Sequence changes in a minibinder against bacterial fructokinase

The starting design is a 93-residue minibinder modelled against a bacterial fructokinase sequence, which may be only part of the enzyme. All structures and binding effects here come from computation, and none is a laboratory measurement.

Target sequence: MRIGIDLGGTKVEVIALADDGSERFRHRIATPRDDYAQTLQAIAGLVQLAETHTGERGTVGVGIPARCRRLPAW

Starting design: LRISVSLLEDGLSIRLRLSGGYREIIVVYDEEVDPEDYDEAFDEIRRELIDIASALARQLFGEEVAEIFEEALDEVFDRVRENGRPIDLSLSD

Predicted starting complex, target first:
């Protein structure tokens, strides 16, 4: 199972994909404002949530767009 | 346990990979940056990349391993910044 996290400026989304590419789990939360430490915990928590929901462990990929501060450009 | 950091040649692109057992953490950062601004942009993002990778390593591999990765990551990013070359590092614990 592969877990992808899309770290955005306003929302963080986790998607868990089976090895065949089918979606096993998806969840989105608001990015904690003004709290860098809570953002880090949210990322780890989303991975835990996906693994708990699916009952499987996965590899984790995180995309960090530099454009989370400049959404219209990307 | 392995750590690799690479610079992609299309601008400021960073791929951080931590590996242990079956599991991997890959963190990808890509920003269009003028070449004269690379060092400043690199310095700004490296702390965030290390912190994200460490939080994930704690979740995937446990706190003891995550501390090992976090300490090594600071040195790896320093070397990548100074040399402009990918680093692949194996750690045993």
């Amino acid at each position: 199972m592969r877990i992808g996290i899309d770290l955005g400026g306003t929302k963080v989304e986790v998607i868990a994909l089976a090895d065949d590419g089918s979606e096993r789990f998806r969840h989105r939360i608001a990015t904690p404002r003004d709290d860098y430490a809570q953002t880090l915990q949210a990322i780890a928590g989303l991975v835990q949530l996906a693994e708990t929901h699916t009952g499987e462990r996965g590899t984790v990929g995180v995309g960090i767009p530099a454009r989370c501060r400049r959404l219209p450009a990307w | 346990l392995r750590i690799s950091v690479s610079l992609l040649e299309d601008g400021l692109s960073i791929r951080l990979r931590l590996s242990g057992g079956y599991r991997e953490i890959i963190v990808v950062y890509d920003e269009e940056v003028d070449p004269e601004d690379y060092d400043e942009a690199f310095d700004e993002i490296r702390r965030e990349l290390i912190d994200i990778a460490s939080a994930l390593a704690r979740q995937l591999f446990g706190e003891e391993v995550a501390e090992i990765f976090e300490e090594a990551l600071d040195e790896v990013f320093d070397r990548v910044r100074e040399n402009g070359r990918p680093i692949d590092l194996s750690l045993s614990d």

The binder's third strand pairs with a target strand, with Glu24, Ile26 and Val28 making backbone hydrogen bonds to target Val60, Val62 and Ile64. Just before this strand, binder Arg23 forms a salt bridge with target Glu51. Alongside, the binder's first helix lays Ile52, Ala55, Leu56 and Leu60 on a hydrophobic patch made of target Leu40, Ile43, Val60, Val62 and Ile64. Each variant is built on the working design, the best so far, and compared with it.

The first variant carries I25M, E48Y and D51K, and is predicted to bind about as strongly as the starting design. In the binder's helix, Tyr48 spreads over target residues including Leu7, Ile64 and Trp74, while Lys51 gives up the aspartate's hydrogen bond to target Tyr36. Met25, like the isoleucine, only grazes the target. Gains and losses may cancel, and the changes are not kept.

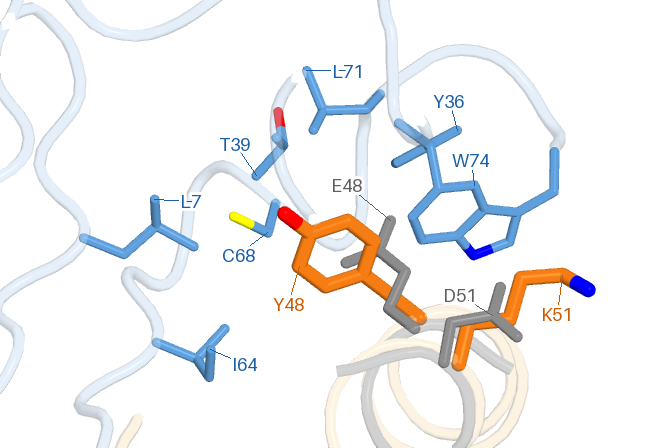
E48Y and D51K near target Tyr36, Ile64 and Trp74, with old side chains gray, new ones orange and target residues blue. These views use one predicted model apiece and draw its polar contacts as dashes; a bond that most other predictions lack is treated as absent in the text.

I25Y, E32D and Q59S together make for a far worse predicted binder. The model cannot place this variant reliably, so its contacts are unknown. Serine may be too short to replace binder Gln59 against target Ala44, but the other two changes could also be responsible.

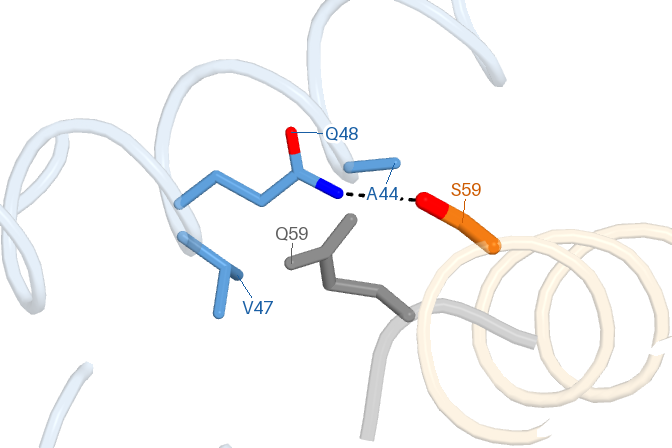
Q59S with target Ala44, Val47 and Gln48.

With Y29F, E48I and A55V, the modelled interface binds better. On the binder's strand, Phe29 lies against target Ile64 as the tyrosine did. In its helix, Ile48 rests on target Trp74, whereas the glutamate lay on Tyr36, and Val55 only brushes target Leu40. An aliphatic side chain plausibly suits the tryptophan ring, though no change is tested alone. This becomes the working design.

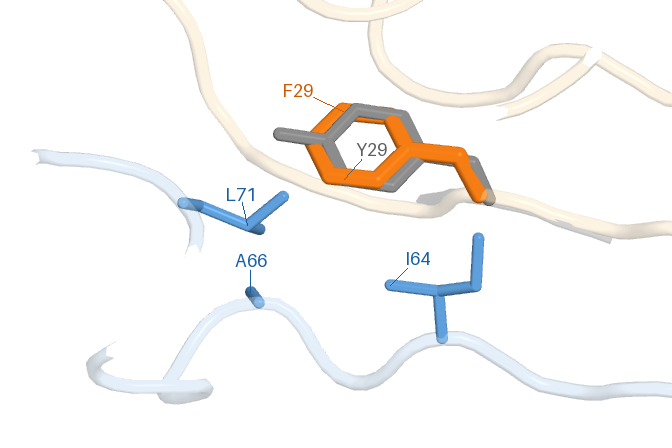
Y29F with target Ile64, Ala66 and Leu71.

The variant with F29Y, E44Y and D51V is expected to bind less strongly than the working design. Tyr44 reaches target Tyr36 and Ile64, but Val51 cannot hydrogen bond to that tyrosine. The binder shifts, and its Ile52 and Leu56 lose packing on the hydrophobic patch. The added contacts, including those of Tyr29, apparently do not compensate.

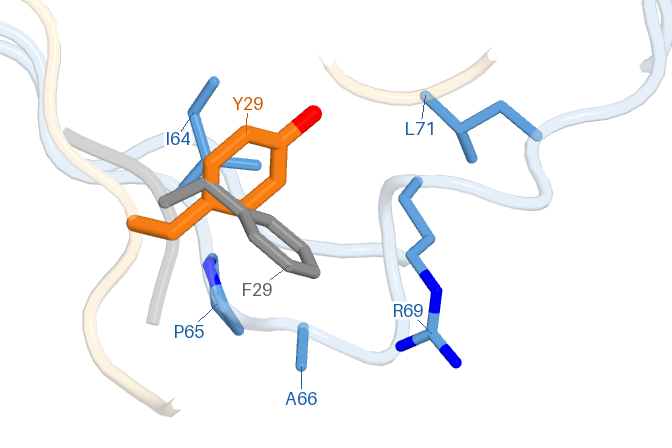
F29Y with target Ile64, Pro65, Ala66 and Arg69.

R23Q and E31D, both in binder loops, leave predicted binding about unchanged. Gln23 loses the salt bridge to target Glu51, but also removes a positive charge from beside target Arg57. Asp31 stays on target Ala66 and gains a salt bridge to Arg69. These effects may offset one another, and the working design stands.

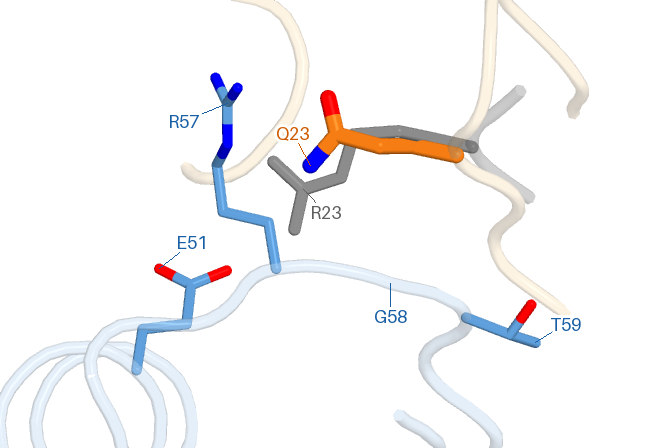
R23Q with target Glu51, Arg57 and Gly58.

For I26T with V28S, the computed interface binds better. Both binder strand positions keep their backbone hydrogen bonds to target Val60, Val62 and Ile64, bonds that need no hydrophobic side chain. Further along, binder Asp30 now lies against target Ile64 and Pro65, and Phe29 reaches target Arg69. The smaller, polar side chains may let the end of the strand settle more closely. Both changes are carried forward.

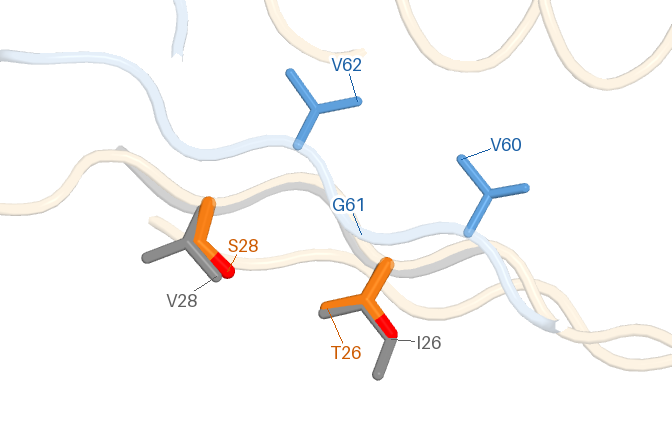
I26T and V28S with target Val60, Gly61 and Val62.

A variant combining R23K, D30L and Q59Y is predicted to bind more weakly. Lys23 loses the salt bridge to target Glu51 yet remains near the like charge of Arg57. Leu30 lacks the backbone hydrogen bond that Asp30 makes to target Ile64. Tyr59 exchanges target Ala44 for packing on Val47 and Gln48 and a hydrogen bond to Glu51, which seems too little to cover those losses.

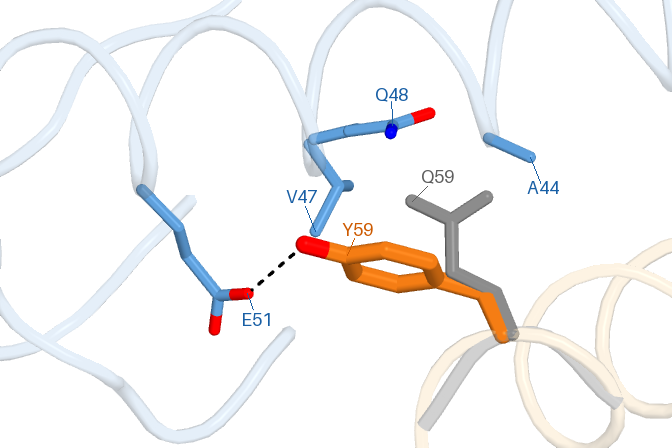
Q59Y with target Ala44, Val47, Gln48 and Glu51.

E24H, E31I and D51M yield a much poorer binder in the prediction, and no dependable placement emerges. They replace acidic binder residues that touch target Thr59, Ala66 and Tyr36, respectively. Methionine cannot reproduce the hydrogen bond of Asp51, but neither could lysine in a variant that held level, so that loss alone is an unlikely explanation.

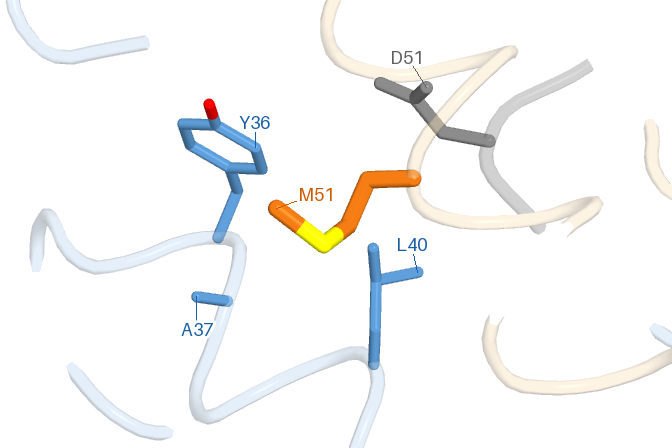
D51M with target Tyr36, Ala37 and Leu40.

With E24Q, A41K and L49F, the modelled interface binds worse. Gln24 preserves the glutamate's contacts, and Phe49 adds packing on target Ile64. However, Lys41 brings a positive charge from the binder's helix close to target Arg69, and binder Asp30 loses its backbone bond to Ile64. Repulsion and a loosened strand end are both possible causes.

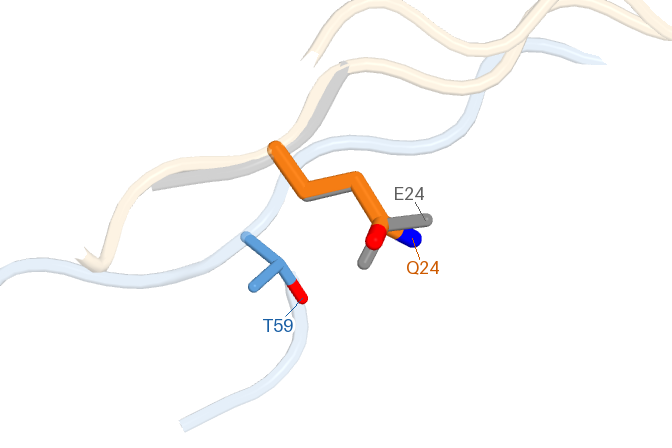
E24Q with target Thr59.

The variant bearing E40R and V80A is computed to bind less strongly than the working design. These positions, in the binder's first and second helices, make no lasting contact with the target before or after. Binder Asp30 nevertheless comes away from target Ile64 and Pro65, so any effect is presumably indirect.

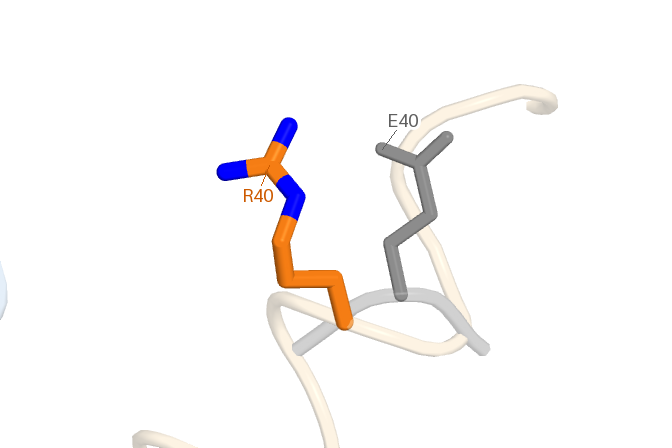
E40R, with no target residue near enough to be drawn.

V27A and I48V make for a worse predicted binder. Both shorten hydrophobic side chains. On the binder's strand, Ala27 loses the valine's packing on target Ile64, while in the helix Val48 keeps target Trp74 but trades Arg69 for Ile64. Binder Asp30 again detaches, suggesting that the lost bulk helped support this end of the interface.

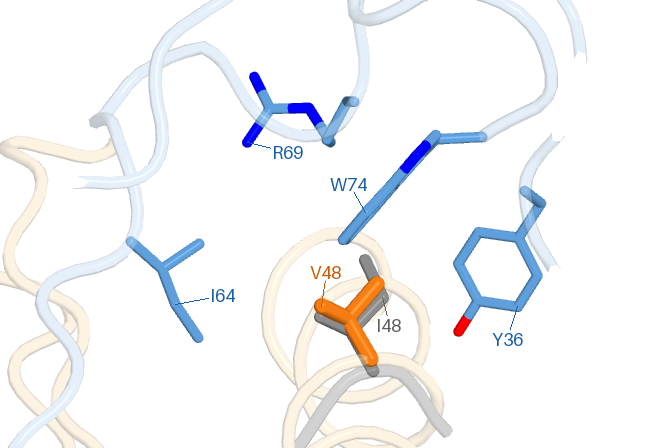
I48V with target Tyr36, Ile64, Arg69 and Trp74.

For F29W, E44S and V55H, the computed interface binds far worse. Ser44 gives up the salt bridge that binder Glu44 makes with target Arg69 in the working design. Trp29 keeps target Ile64 but loses Arg69, as does binder Ile48. His55 puts a polar ring against target Leu40. Losing the contacts around Arg69 may matter, though the three changes cannot be separated.

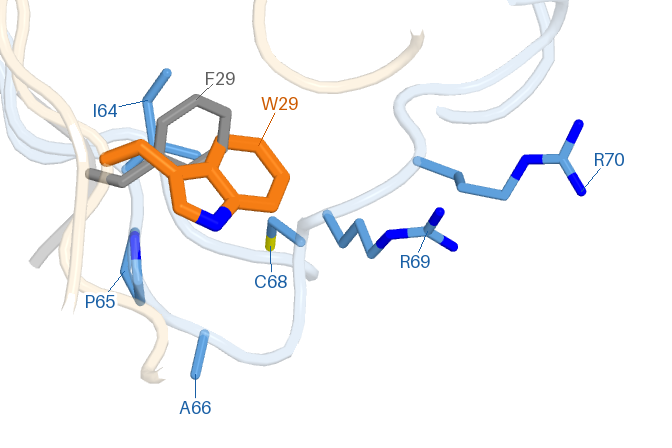
F29W with target Ile64, Ala66, Arg69 and Arg70.

The variant with S4E, Y22D and E31D is predicted to bind more strongly. In the loop after the binder's third strand, the shorter Asp31 keeps its packing on target Ala66 and adds a hydrogen bond to that residue's backbone. Asp22 only skims target Arg57 and Thr59, and Glu4 has no stable target contact. Binder Asp30 now touches target Gly63, though it also nears the like charge of Asp6. E31D brought no gain when paired with R23Q, so it cannot simply take the credit. All three changes enter the working design.

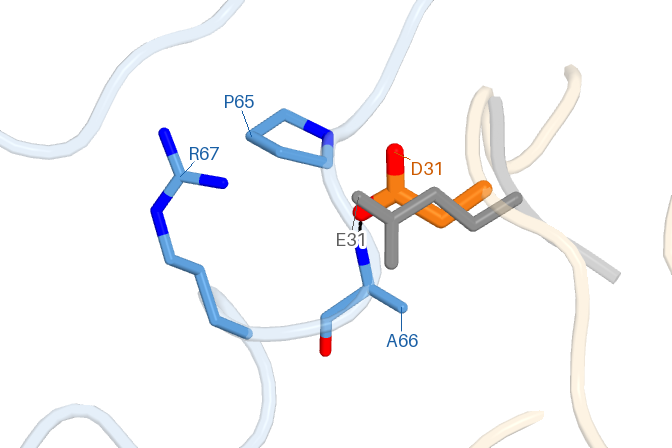
E31D with target Pro65, Ala66 and Arg67.

G11R, D37E and A41V give a far weaker binder in the model. Val41 rests on target Arg69, which the alanine hardly reached, while binder positions 11 and 37 stay off the target. Binder Phe29 leaves target Ala66, and Asp30 leaves Gly63. These small differences do not explain so large a drop.

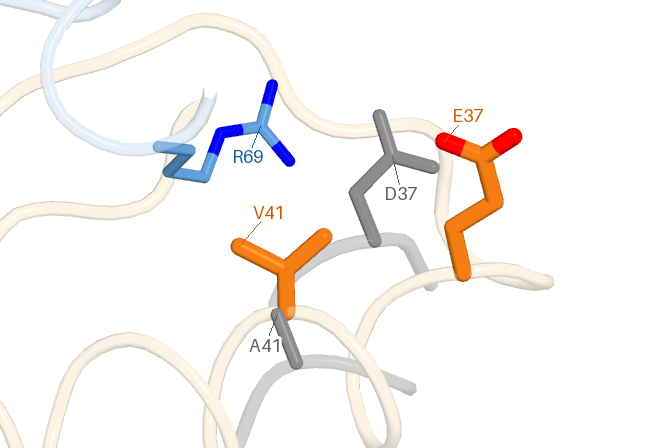
A41V and D37E with target Arg69.

With S13I and D37E, the predicted interface binds far worse. Neither position, in the binder's second strand and first helix, holds a target contact before or after. Binder Asp31 gains a salt bridge to target Arg69, but Asp30 loses its backbone bond to target Ile64. The direct cause is unclear.

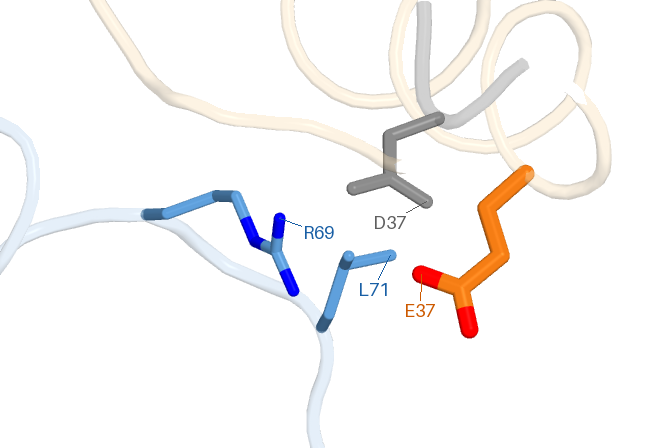
D37E with target Arg69 and Leu71.

The G11E and V27A variant is expected to bind much less strongly. Binder Val27 touches the target only lightly in this working design, as does Ala27, and Glu11 makes no lasting contact. Once more, binder Asp30 loses its bond to target Ile64. Both variants that replace binder Gly11 fare badly, so its loop may need the flexibility of glycine, although neither tests this alone.

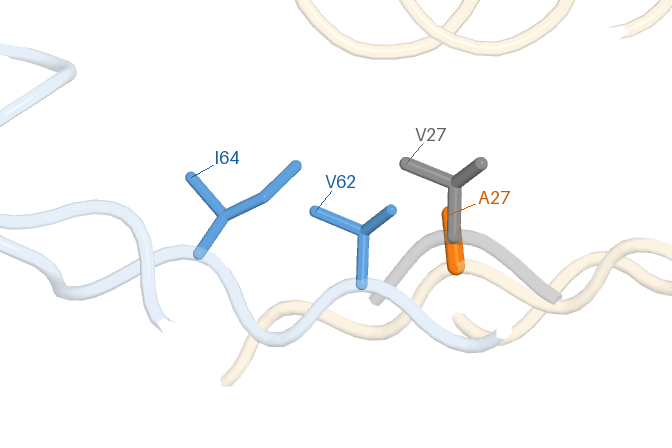
V27A with target Val62 and Ile64.

R23H and Q59M make for an essentially unchanged binder in the prediction. His23 drops both the salt bridge to target Glu51 and the like-charge contact with Arg57. Met59 trades a hydrogen bond to the backbone of target Ala44 for broader packing on Ala44, Val47 and Gln48. Binder Leu56 moves toward that target helix, and both it and Leu60 leave target Val60. Contacts seem redistributed without net gain, and the working design stays.

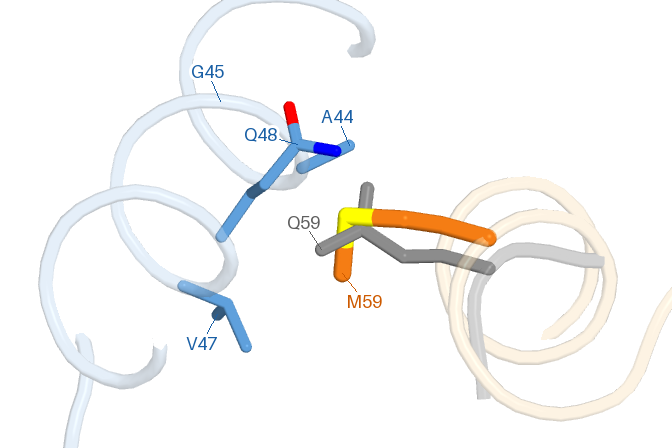
Q59M with target Ala44, Val47 and Gln48.

For D37E, A41V and L60M, the modelled interface binds worse. Glu37 now forms salt bridges with target Arg69 and Arg70, and Met60 lies on target Val60 as the leucine did, while Val41 barely reaches the target. But binder Glu44 loses its packing on Arg69, and Leu56 leaves Val60. The new salt bridges may come at the cost of established packing.

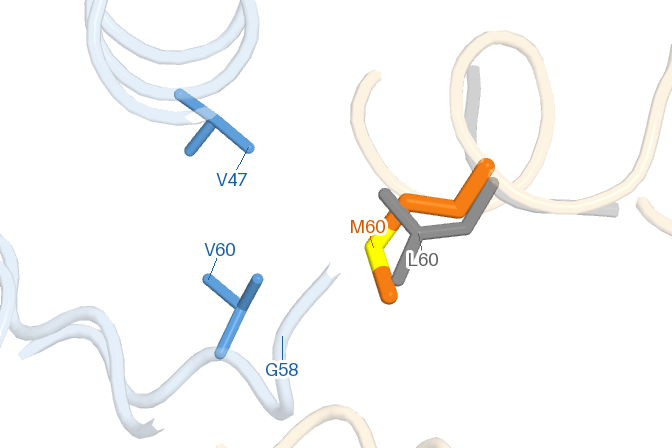
L60M with target Val47, Gly58 and Val60.

The best design overall carries S4E, Y22D, I26T, V28S, Y29F, E31D, E48I and A55V. It is predicted to bind far better than the starting design, and its interface is modelled with confidence.

Final design: LRIEVSLLEDGLSIRLRLSGGDREITVSFDDEVDPEDYDEAFDEIRRILIDIASVLARQLFGEEVAEIFEEALDEVFDRVRENGRPIDLSLSD

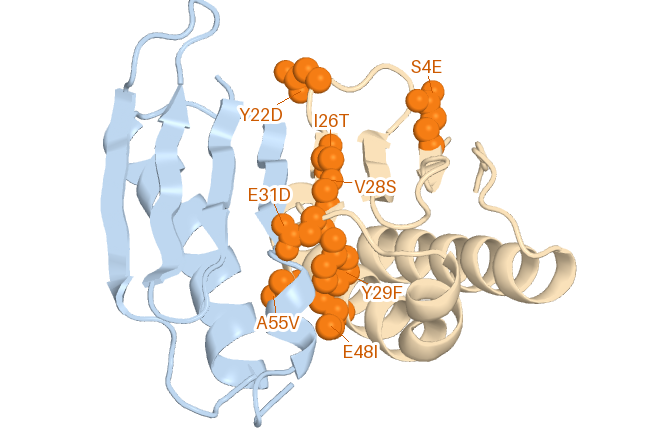
The final complex, with the target pale blue, the binder pale orange and side chains that differ from the start as orange spheres.

The predictions favor a binder that pairs a strand with target Val60 to Ile64 through the backbone of positions 24, 26, 28 and 30. Small polar side chains suit binder positions 26 and 28, followed by phenylalanine at 29 against target Ile64 and Ala66, and aspartates at 30 and 31. Variants that lose the backbone bond from binder Asp30 to target Ile64 consistently have weaker predicted binding.

On the binder's helix, the favored design keeps aliphatic side chains at 52, 55, 56 and 60 over the target's hydrophobic patch, with Ile48 on target Trp74. Around these, binder Glu44 pairs with target Arg69, Arg47 and Asp51 hydrogen bond to target Tyr36, and Gln59 bonds to the backbone of target Ala44. Binder positions 23 and 59 tolerate some substitution.

The predictions argue against shortening binder Val27 or Ile48, placing a positive charge beside target Arg69, and replacing binder Gly11 or Asp37, even though the last two make no lasting target contact. Because every variant combines changes, these preferences are firmer for the combinations than for any single residue.